# Fitting a minibinder to a SirB1 domain

The surface this binder covers is a largely hydrophobic patch of helices, bordered by loops, on the SirB1 N-terminal domain-containing protein of the Klebsiella/Raoultella group. The 94-residue minibinder lays its second and third helices across it.

Target sequence: MRSLADFEFNKAPLCDGMVLISELIRDDFPTGYVQDELERLLSLAQEEIATSWDQERQLERLLELFYHEWGFRDSHGVYRLSDALWIDKVLINRQGSAASLGAIVLWIAQRMSLRWCR

Starting binder: MSKKKKKKMDKLFKELEKRADKLLKKDKKDPPSKDDKIEFVDAAAKLFEDLFGDLDFEEQEEVMIPIFKIIVKVLKEIEKKKKKKKKKKKKKKN

Predicted structure:
């Protein structure tokens, strides 16, 4: 159980915050599943993306994997807005808000030492 | 943070504080339910979308972090009241 101060200084504060909120509301939130799936996606990206590539190329490939190969899509108001914070459901359904999808991509990119570029 | 963005953030904080006050006082017999917590988070998400939905992701991230801090504080306060109420019920039954 991490404090708010720890939350403020984590490398992926959006994803960590969404998980923390989910855990505070849902007694049975599958934290282990979420962590395992995020690590699995990271491993897939590391298999496809060479660290020798420049950062722009690595990020472009990551985004291609995420949206085209892995099939993540923005749901655009089909769900309740609070449902877009359930990272476990986003990972299962491959649909979320721009915020939840961005949080997942950022989680992966930071662990690959990539800067998010707009 | 721009002046326009700060003004929107102050508006959001005031509304969330109002909702939090009602939520924490809503039921003195029982603590807020799971559905009450979801409703609070959904209201925060709707306020965020209404005020900041047109920002790009980087600008949205900057705004979302302080909003998450407020949500976490409120949810943790609910847990404190839930634990205190459970302890009182155990003492009465003894």
């Amino acid at each position: 159980m991490r404090s708010l101060a720890d939350f403020e200084f984590n490398k992926a504060p959006l994803c960590d915050g969404m998980v923390l909120i989910s855990e505070l509301i849902r007694d049975d939130f599958p934290t282990g599943y979420v962590q395992d799936e995020l690590e699995r996606l990271l491993s897939l990206a590391q298999e496809e993306i060479a660290t020798s590539w420049d950062q722009e190329r690595q990020l472009e490939r990551l985004l291609e994997l995420f949206y085209h190969e892995w099939g993540f899509r923005d749901s655009h108001g089909v769900y309740r807005l609070s449902d877009a914070l359930w990272i476990d459901k986003v990972l299962i359904n491959r649909q979320g808000s721009a915020a939840s999808l961005g949080a997942i991509v950022l989680w992966i990119a930071q662990r690959m030492s990539l800067r998010w570029c707009r | 943070m721009s002046k326009k963005k700060k003004k929107k953030m102050d508006k959001l904080f005031k509304e969330l504080e109002k909702r939090a006050d009602k939520l924490l006082k809503k039921d003195k017999k029982d603590p807020p339910s799971k559905d009450d917590k979801i409703e609070f988070v959904d209201a925060a998400a709707k306020l965020f979308e209404d005020l900041f939905g047109d920002l790009d992701f980087e600008e949205q991230e900057e705004v979302m972090i302080p909003i998450f801090k407020i949500i976490v504080k409120v949810l943790k306060e609910i847990e404190k009241k839930k634990k205190k109420k459970k302890k009182k019920k155990k003492k009465k039954k003894n």

Structures and binding changes alike are computed, not measured, and reflect how a structure prediction model rates each variant's interface. Each mutant is made from and compared with the incumbent, the best design so far. Residues belong to the binder unless marked as the target's.

## 1. D35E

What does lengthening an acid in helix 2 with D35E do?

Predicted affinity is essentially unchanged, so the starting design remains the incumbent. Neither side chain makes lasting contact with the target.

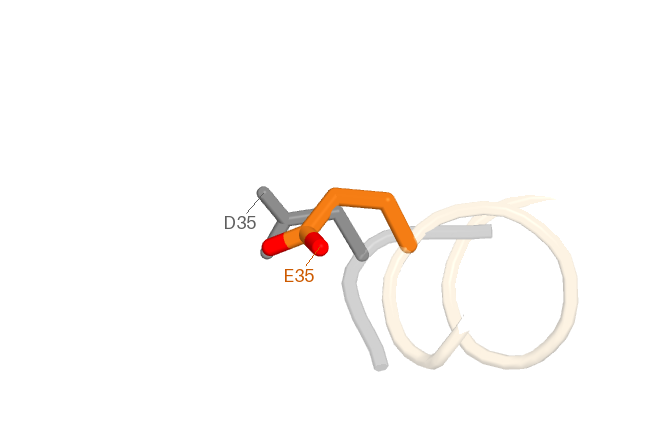
D35E has no target residue near enough to draw; close-ups show old side chains in gray, new ones in orange and target residues in blue. Dashes in these pictures mark polar contacts in a single prediction; the text counts only contacts that most of the models share.

## 2. D42G+K73R

How does D42G+K73R fare?

It is predicted to impair binding severely. In the incumbent, D42 hydrogen-bonds to target S82, including its backbone, while K73 in helix 3 lies against target L4. The mutant cannot be placed reliably. Glycine removes the bonding group and may loosen helix 2, though neither swap is tested alone.

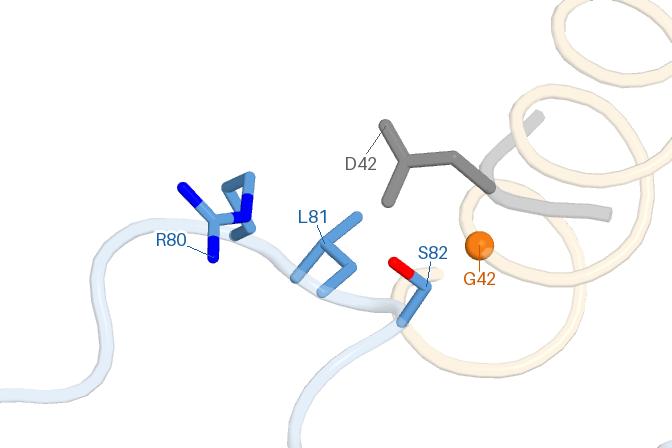
D42G beside target R80, L81 and S82.

## 3. I38N+K69N

What follows from the asparagines of I38N+K69N?

Predicted affinity decreases sharply, and no dependable binding arrangement emerges. Beforehand, I38 in helix 2 rests on target I25 and K69 in helix 3 grazes target L4. Making the hydrophobic contact at 38 polar is a plausible cause.

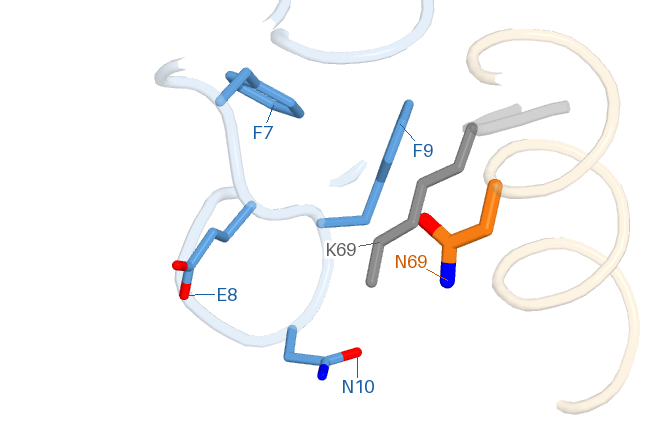
K69N with target F7, E8, F9 and N10.

## 4. V41Q+F57Y

How does the complex respond to V41Q+F57Y?

The pair is predicted to destabilize it greatly, leaving the binder's position uncertain. V41 in helix 2 sits lightly against target I21, I25, S82 and L85, and F57 in helix 3 nestles among target L14, G102 and W116. Both swaps bring polar groups into mostly nonpolar surroundings, where shedding water may be costly.

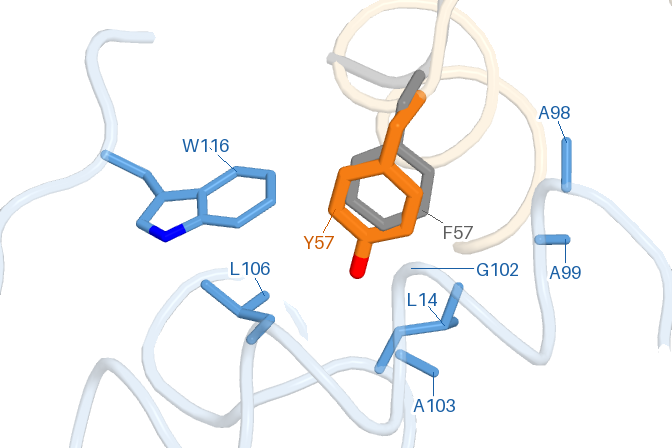
F57Y among target L14, G102, L106 and W116.

## 5. E17Q+F68I

Does E17Q+F68I change anything?

The mutant is predicted to bind about equally well and is not kept. Position 17 in helix 1 stays off the interface. F68 in helix 3 covers target L14, G17, M18 and I21, whereas isoleucine meets target F9, G17 and I21. A smaller hydrophobe apparently suffices.

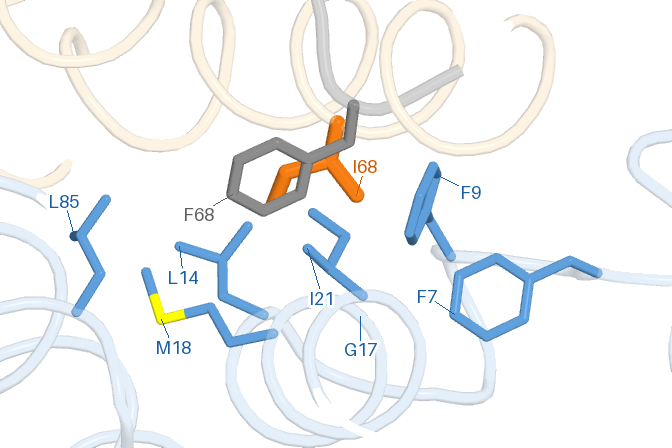
F68I with target F9, L14, G17, M18 and I21.

## 6. K69R+K76F

What comes of replacing helix 3 lysines with K69R+K76F?

The change is computed to be strongly unfavorable. R69 reaches target F9, and position 76 trades target L24 for target L4. F68 and V72 gain contacts, but K73 loses target L4 and L75 loses target I21. The rearrangement may seat the helix less well, though it does not clearly explain so large a drop.

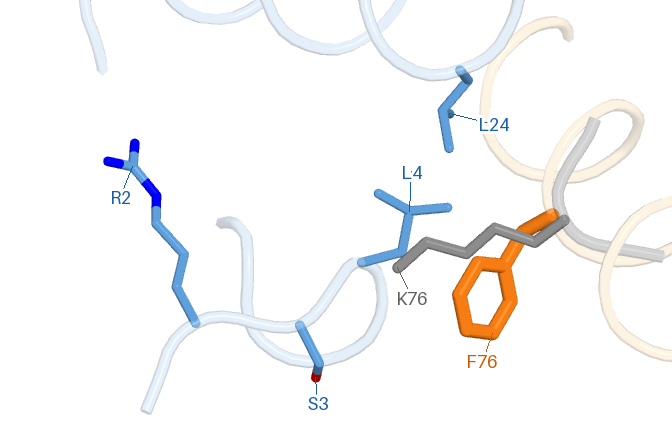
K76F with target R2, S3, L4 and L24.

## 7. K34Q+V72I

Where does K34Q+V72I lead?

It is predicted to improve binding and becomes the incumbent. Position 34 in helix 2 only brushes target I25 and R26 either way. In helix 3, V72 touches target L4, L20 and L24, while I72 settles on target L20 and I21; K73 loses target L4. The extra carbon may fill this hydrophobic spot better, but the swaps are not separated.

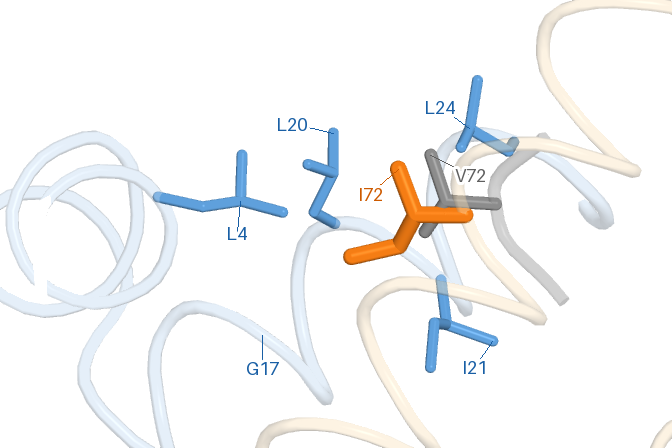
V72I among target L4, L20, I21 and L24.

## 8. K69R+I72L

How does K69R+I72L compare?

This mutant is predicted to bind worse. L72 retains target L20 and I21, and R69 and F68 engage target F9, but K76 loses target L24. Mutant 6 shares both K69R and that loss, so the arginine is a suspect alongside leucine's different shape.

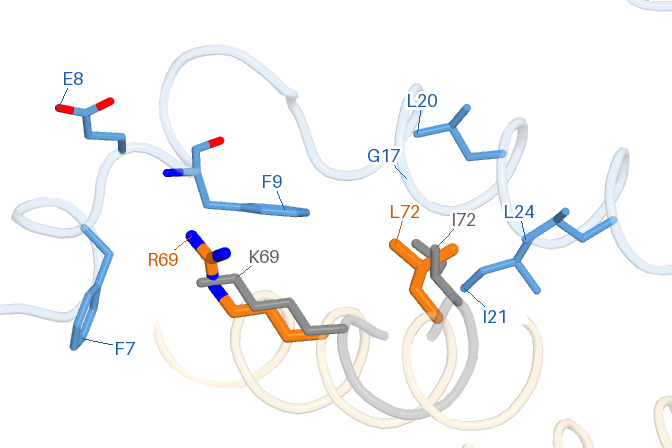
K69R+I72L with target F9, L20, I21 and L24.

## 9. Q60M+M64W

What does added hydrophobic bulk in helix 3, Q60M+M64W, do?

Predicted affinity decreases. Q60 merely skims target A98, whereas M60 joins position 64 on target L14 and A99. D42 gains a hydrogen bond to the backbone of target L81, but F57 loses target L14, perhaps crowded away by the new side chains.

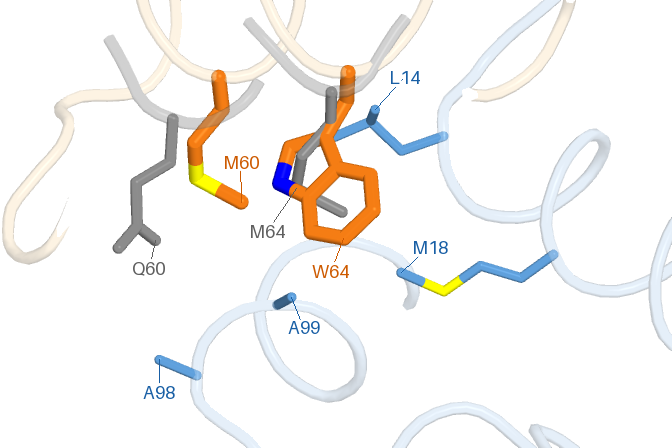
Q60M+M64W beside target L14, M18, A98 and A99.

## 10. E49V+F68I

What is the effect of E49V+F68I?

It is computed to be roughly neutral, and the incumbent stays. V49 in helix 2 comes just within reach of target L81, where glutamate has no lasting partner. I68 holds target G17 and I21 while giving up target L14 and M18, again suggesting that the ring is dispensable.

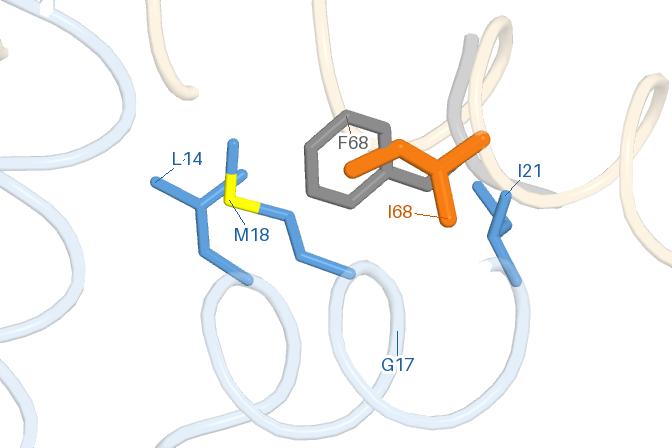
F68I against target L14, G17, M18 and I21.

## 11. K69L+I72T

Which way does K69L+I72T move binding?

The pair is predicted to impair it. L69 loses lysine's glancing contacts with target L4 and F9. T72 keeps target L20 but exchanges target I21 for target L24. A smaller, hydroxyl-bearing side chain probably suits this greasy patch less well.

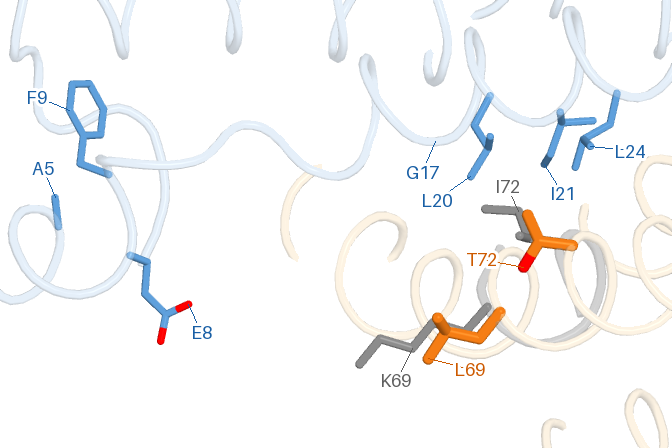
K69L+I72T with target F9, L20, I21 and L24.

## 12. M64L+I65Q

What happens with M64L+I65Q in helix 3?

Predicted affinity holds about level, and neither swap is retained. L64 keeps target L14 but loses target A99. Position 65 exchanges contact with target F9 for a hydrogen bond to the backbone of target A12. K69 and K73 also gain contacts, so gains and losses may cancel.

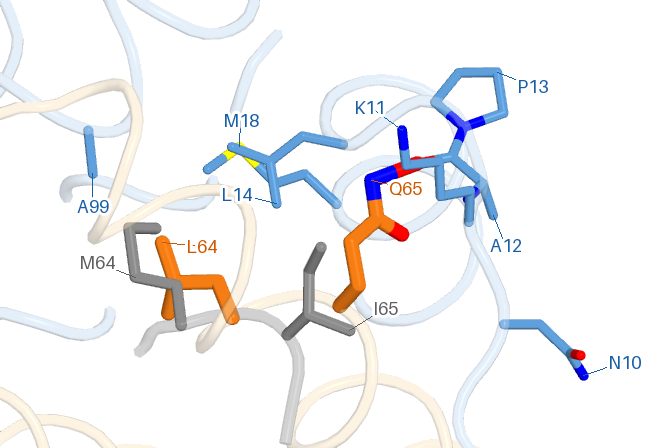
M64L+I65Q near target A12, P13, L14 and A99.

## 13. D42Q+K46I

What does removing helix 2 charges with D42Q+K46I do?

It is predicted to destabilize the complex. The incumbent's D42 forms a salt bridge with target R80 and hydrogen-bonds to target S82, while K46 leans on target L81. Neither replacement holds a contact, which likely loosens this edge of the interface.

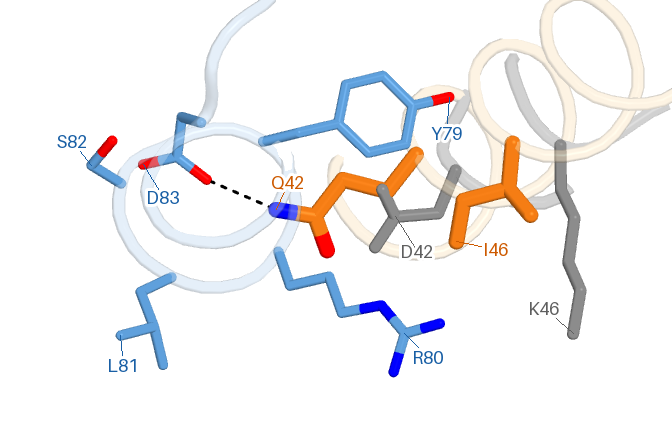
D42Q+K46I alongside target R80, L81 and S82.

## 14. K37L+I38A

How does K37L+I38A turn out?

The mutant is predicted to bind far worse, with no trustworthy placement. Both original helix 2 residues press against target I25. Together with mutant 3, this suggests that position 38 needs hydrophobic bulk, although each mutant carries another swap.

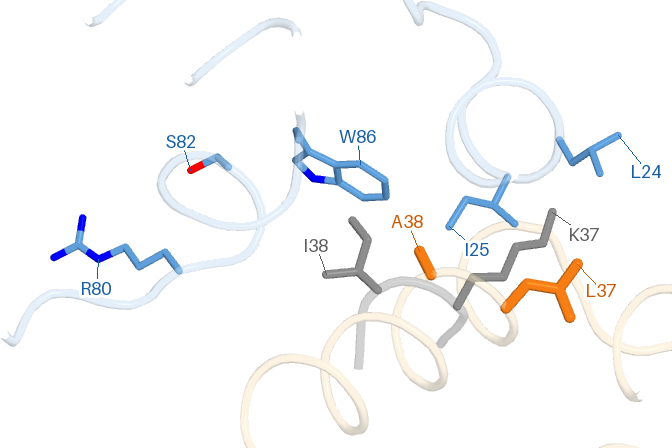
K37L+I38A with target L24, I25, R80, S82 and W86.

## 15. K37R+F68K

What results from K37R+F68K?

The combination is computed to be unfavorable. R37 adds a hydrogen bond to the backbone of target I25 and a salt bridge with target D27. However, K68 keeps none of phenylalanine's contacts, the binder shifts, and F57 leaves target L14, G102 and L106. Since isoleucine is tolerated at 68, charge is the likelier problem than loss of the ring.

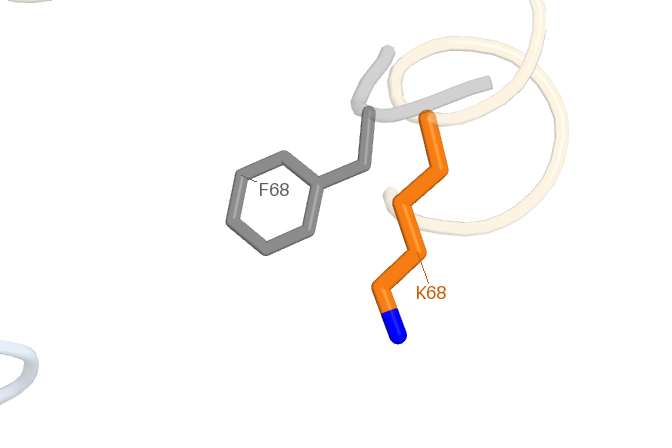
F68K, with the old binder laid onto the new pose and no target residue near enough to draw.

## 16. A45V+K76Y

How does A45V+K76Y affect the complex?

It is predicted to stabilize it, and both swaps carry forward. V45 in helix 2 keeps target L81 and adds target L85, while Y76 stays on target L24. E49 gains target Y79 and K73 regains target L4. Better nonpolar packing may outweigh D42's lost hydrogen bonds to target S82. Neither swap is isolated, and mutant 6 cautions against assuming that any ring at 76 will do.

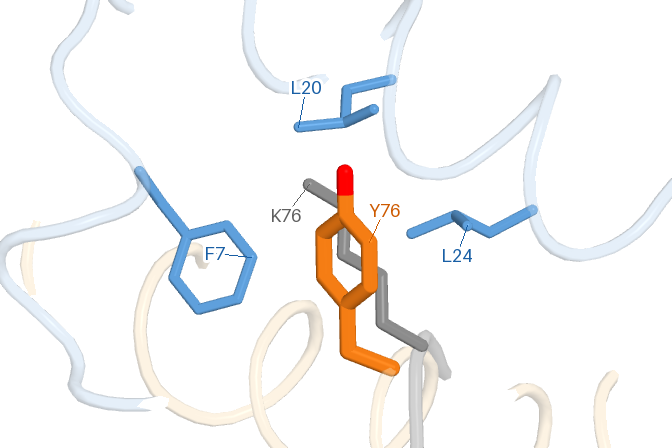
K76Y beside target F7, L20 and L24.

## 17. I65Y

What does I65Y do by itself?

Predicted affinity increases, making this the incumbent. By now I65 only grazes target L14. Tyrosine lies against target F7, N10 and L14 and hydrogen-bonds to the backbone of target A12, while F57 gains target A103. Glutamine reaches that backbone in mutant 12 without net benefit, so combining the bond with ring packing may be what matters.

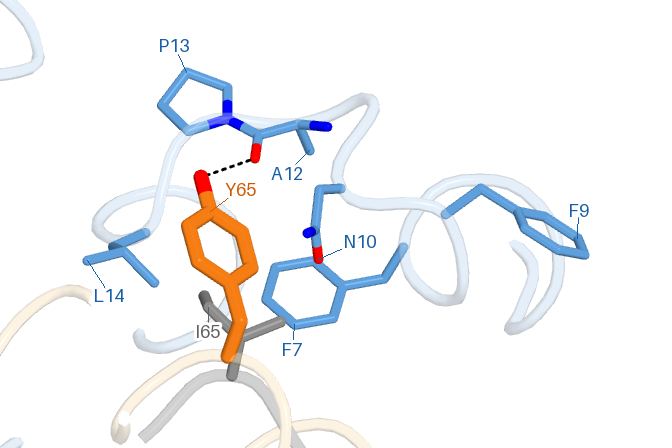
I65Y with target F7, N10, A12 and L14.

## 18. D35E+M64Y

What is the outcome of D35E+M64Y?

It is predicted to impair binding greatly, so the incumbent stands. E35 remains off the interface and is neutral in mutant 1, which points to M64Y. Tyrosine retains target L14 and A99, yet F57 loses target A103 and Y76 loses target L24. As with tryptophan, a bulky ring here may disturb the seating of helix 3.

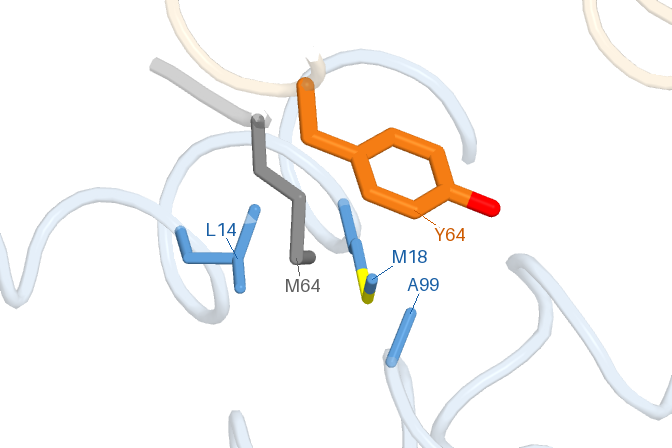
M64Y next to target L14, M18 and A99.

## What this target wants

The best design overall is mutant 17, carrying K34Q+A45V+I65Y+V72I+K76Y, and it is predicted to bind far better than the start.

Final binder: MSKKKKKKMDKLFKELEKRADKLLKKDKKDPPSQDDKIEFVDAAVKLFEDLFGDLDFEEQEEVMYPIFKIIIKVLYEIEKKKKKKKKKKKKKKN

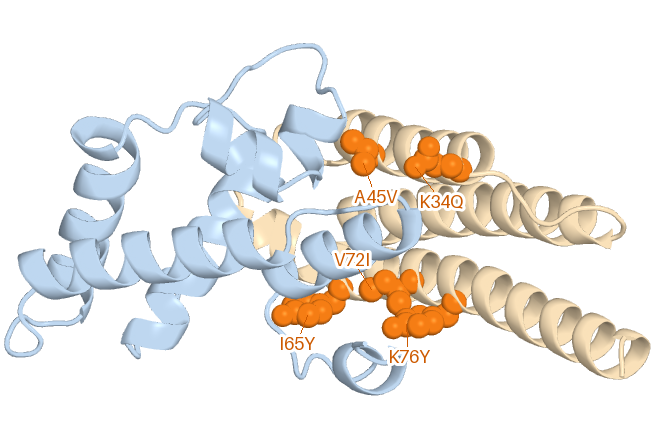
The final complex, with the target pale blue, the binder pale orange and side chains that differ from the start as orange spheres.

The predictions favor a hydrophobic face on helix 3: phenylalanine at 57 near target L14 and W116, methionine or leucine at 64, phenylalanine or isoleucine at 68, and isoleucine at 72 against target L20 and I21. Tyrosine at 65, the only gain traced to a single swap, adds packing and a backbone hydrogen bond. L75 and Y76 extend the face over target L24.

On helix 2, they favor nonpolar I38 and V41 against target I25, and valine at 45 against target L81. Aspartate at 42 is worth retaining, although its hydrogen bonds do not persist in the final model.

They disfavor polar swaps at 38, 41, 57 and 72, alanine at 38, large rings at 64, lysine at 68 and arginine at 69. These warnings come from paired swaps, so individual blame remains an inference.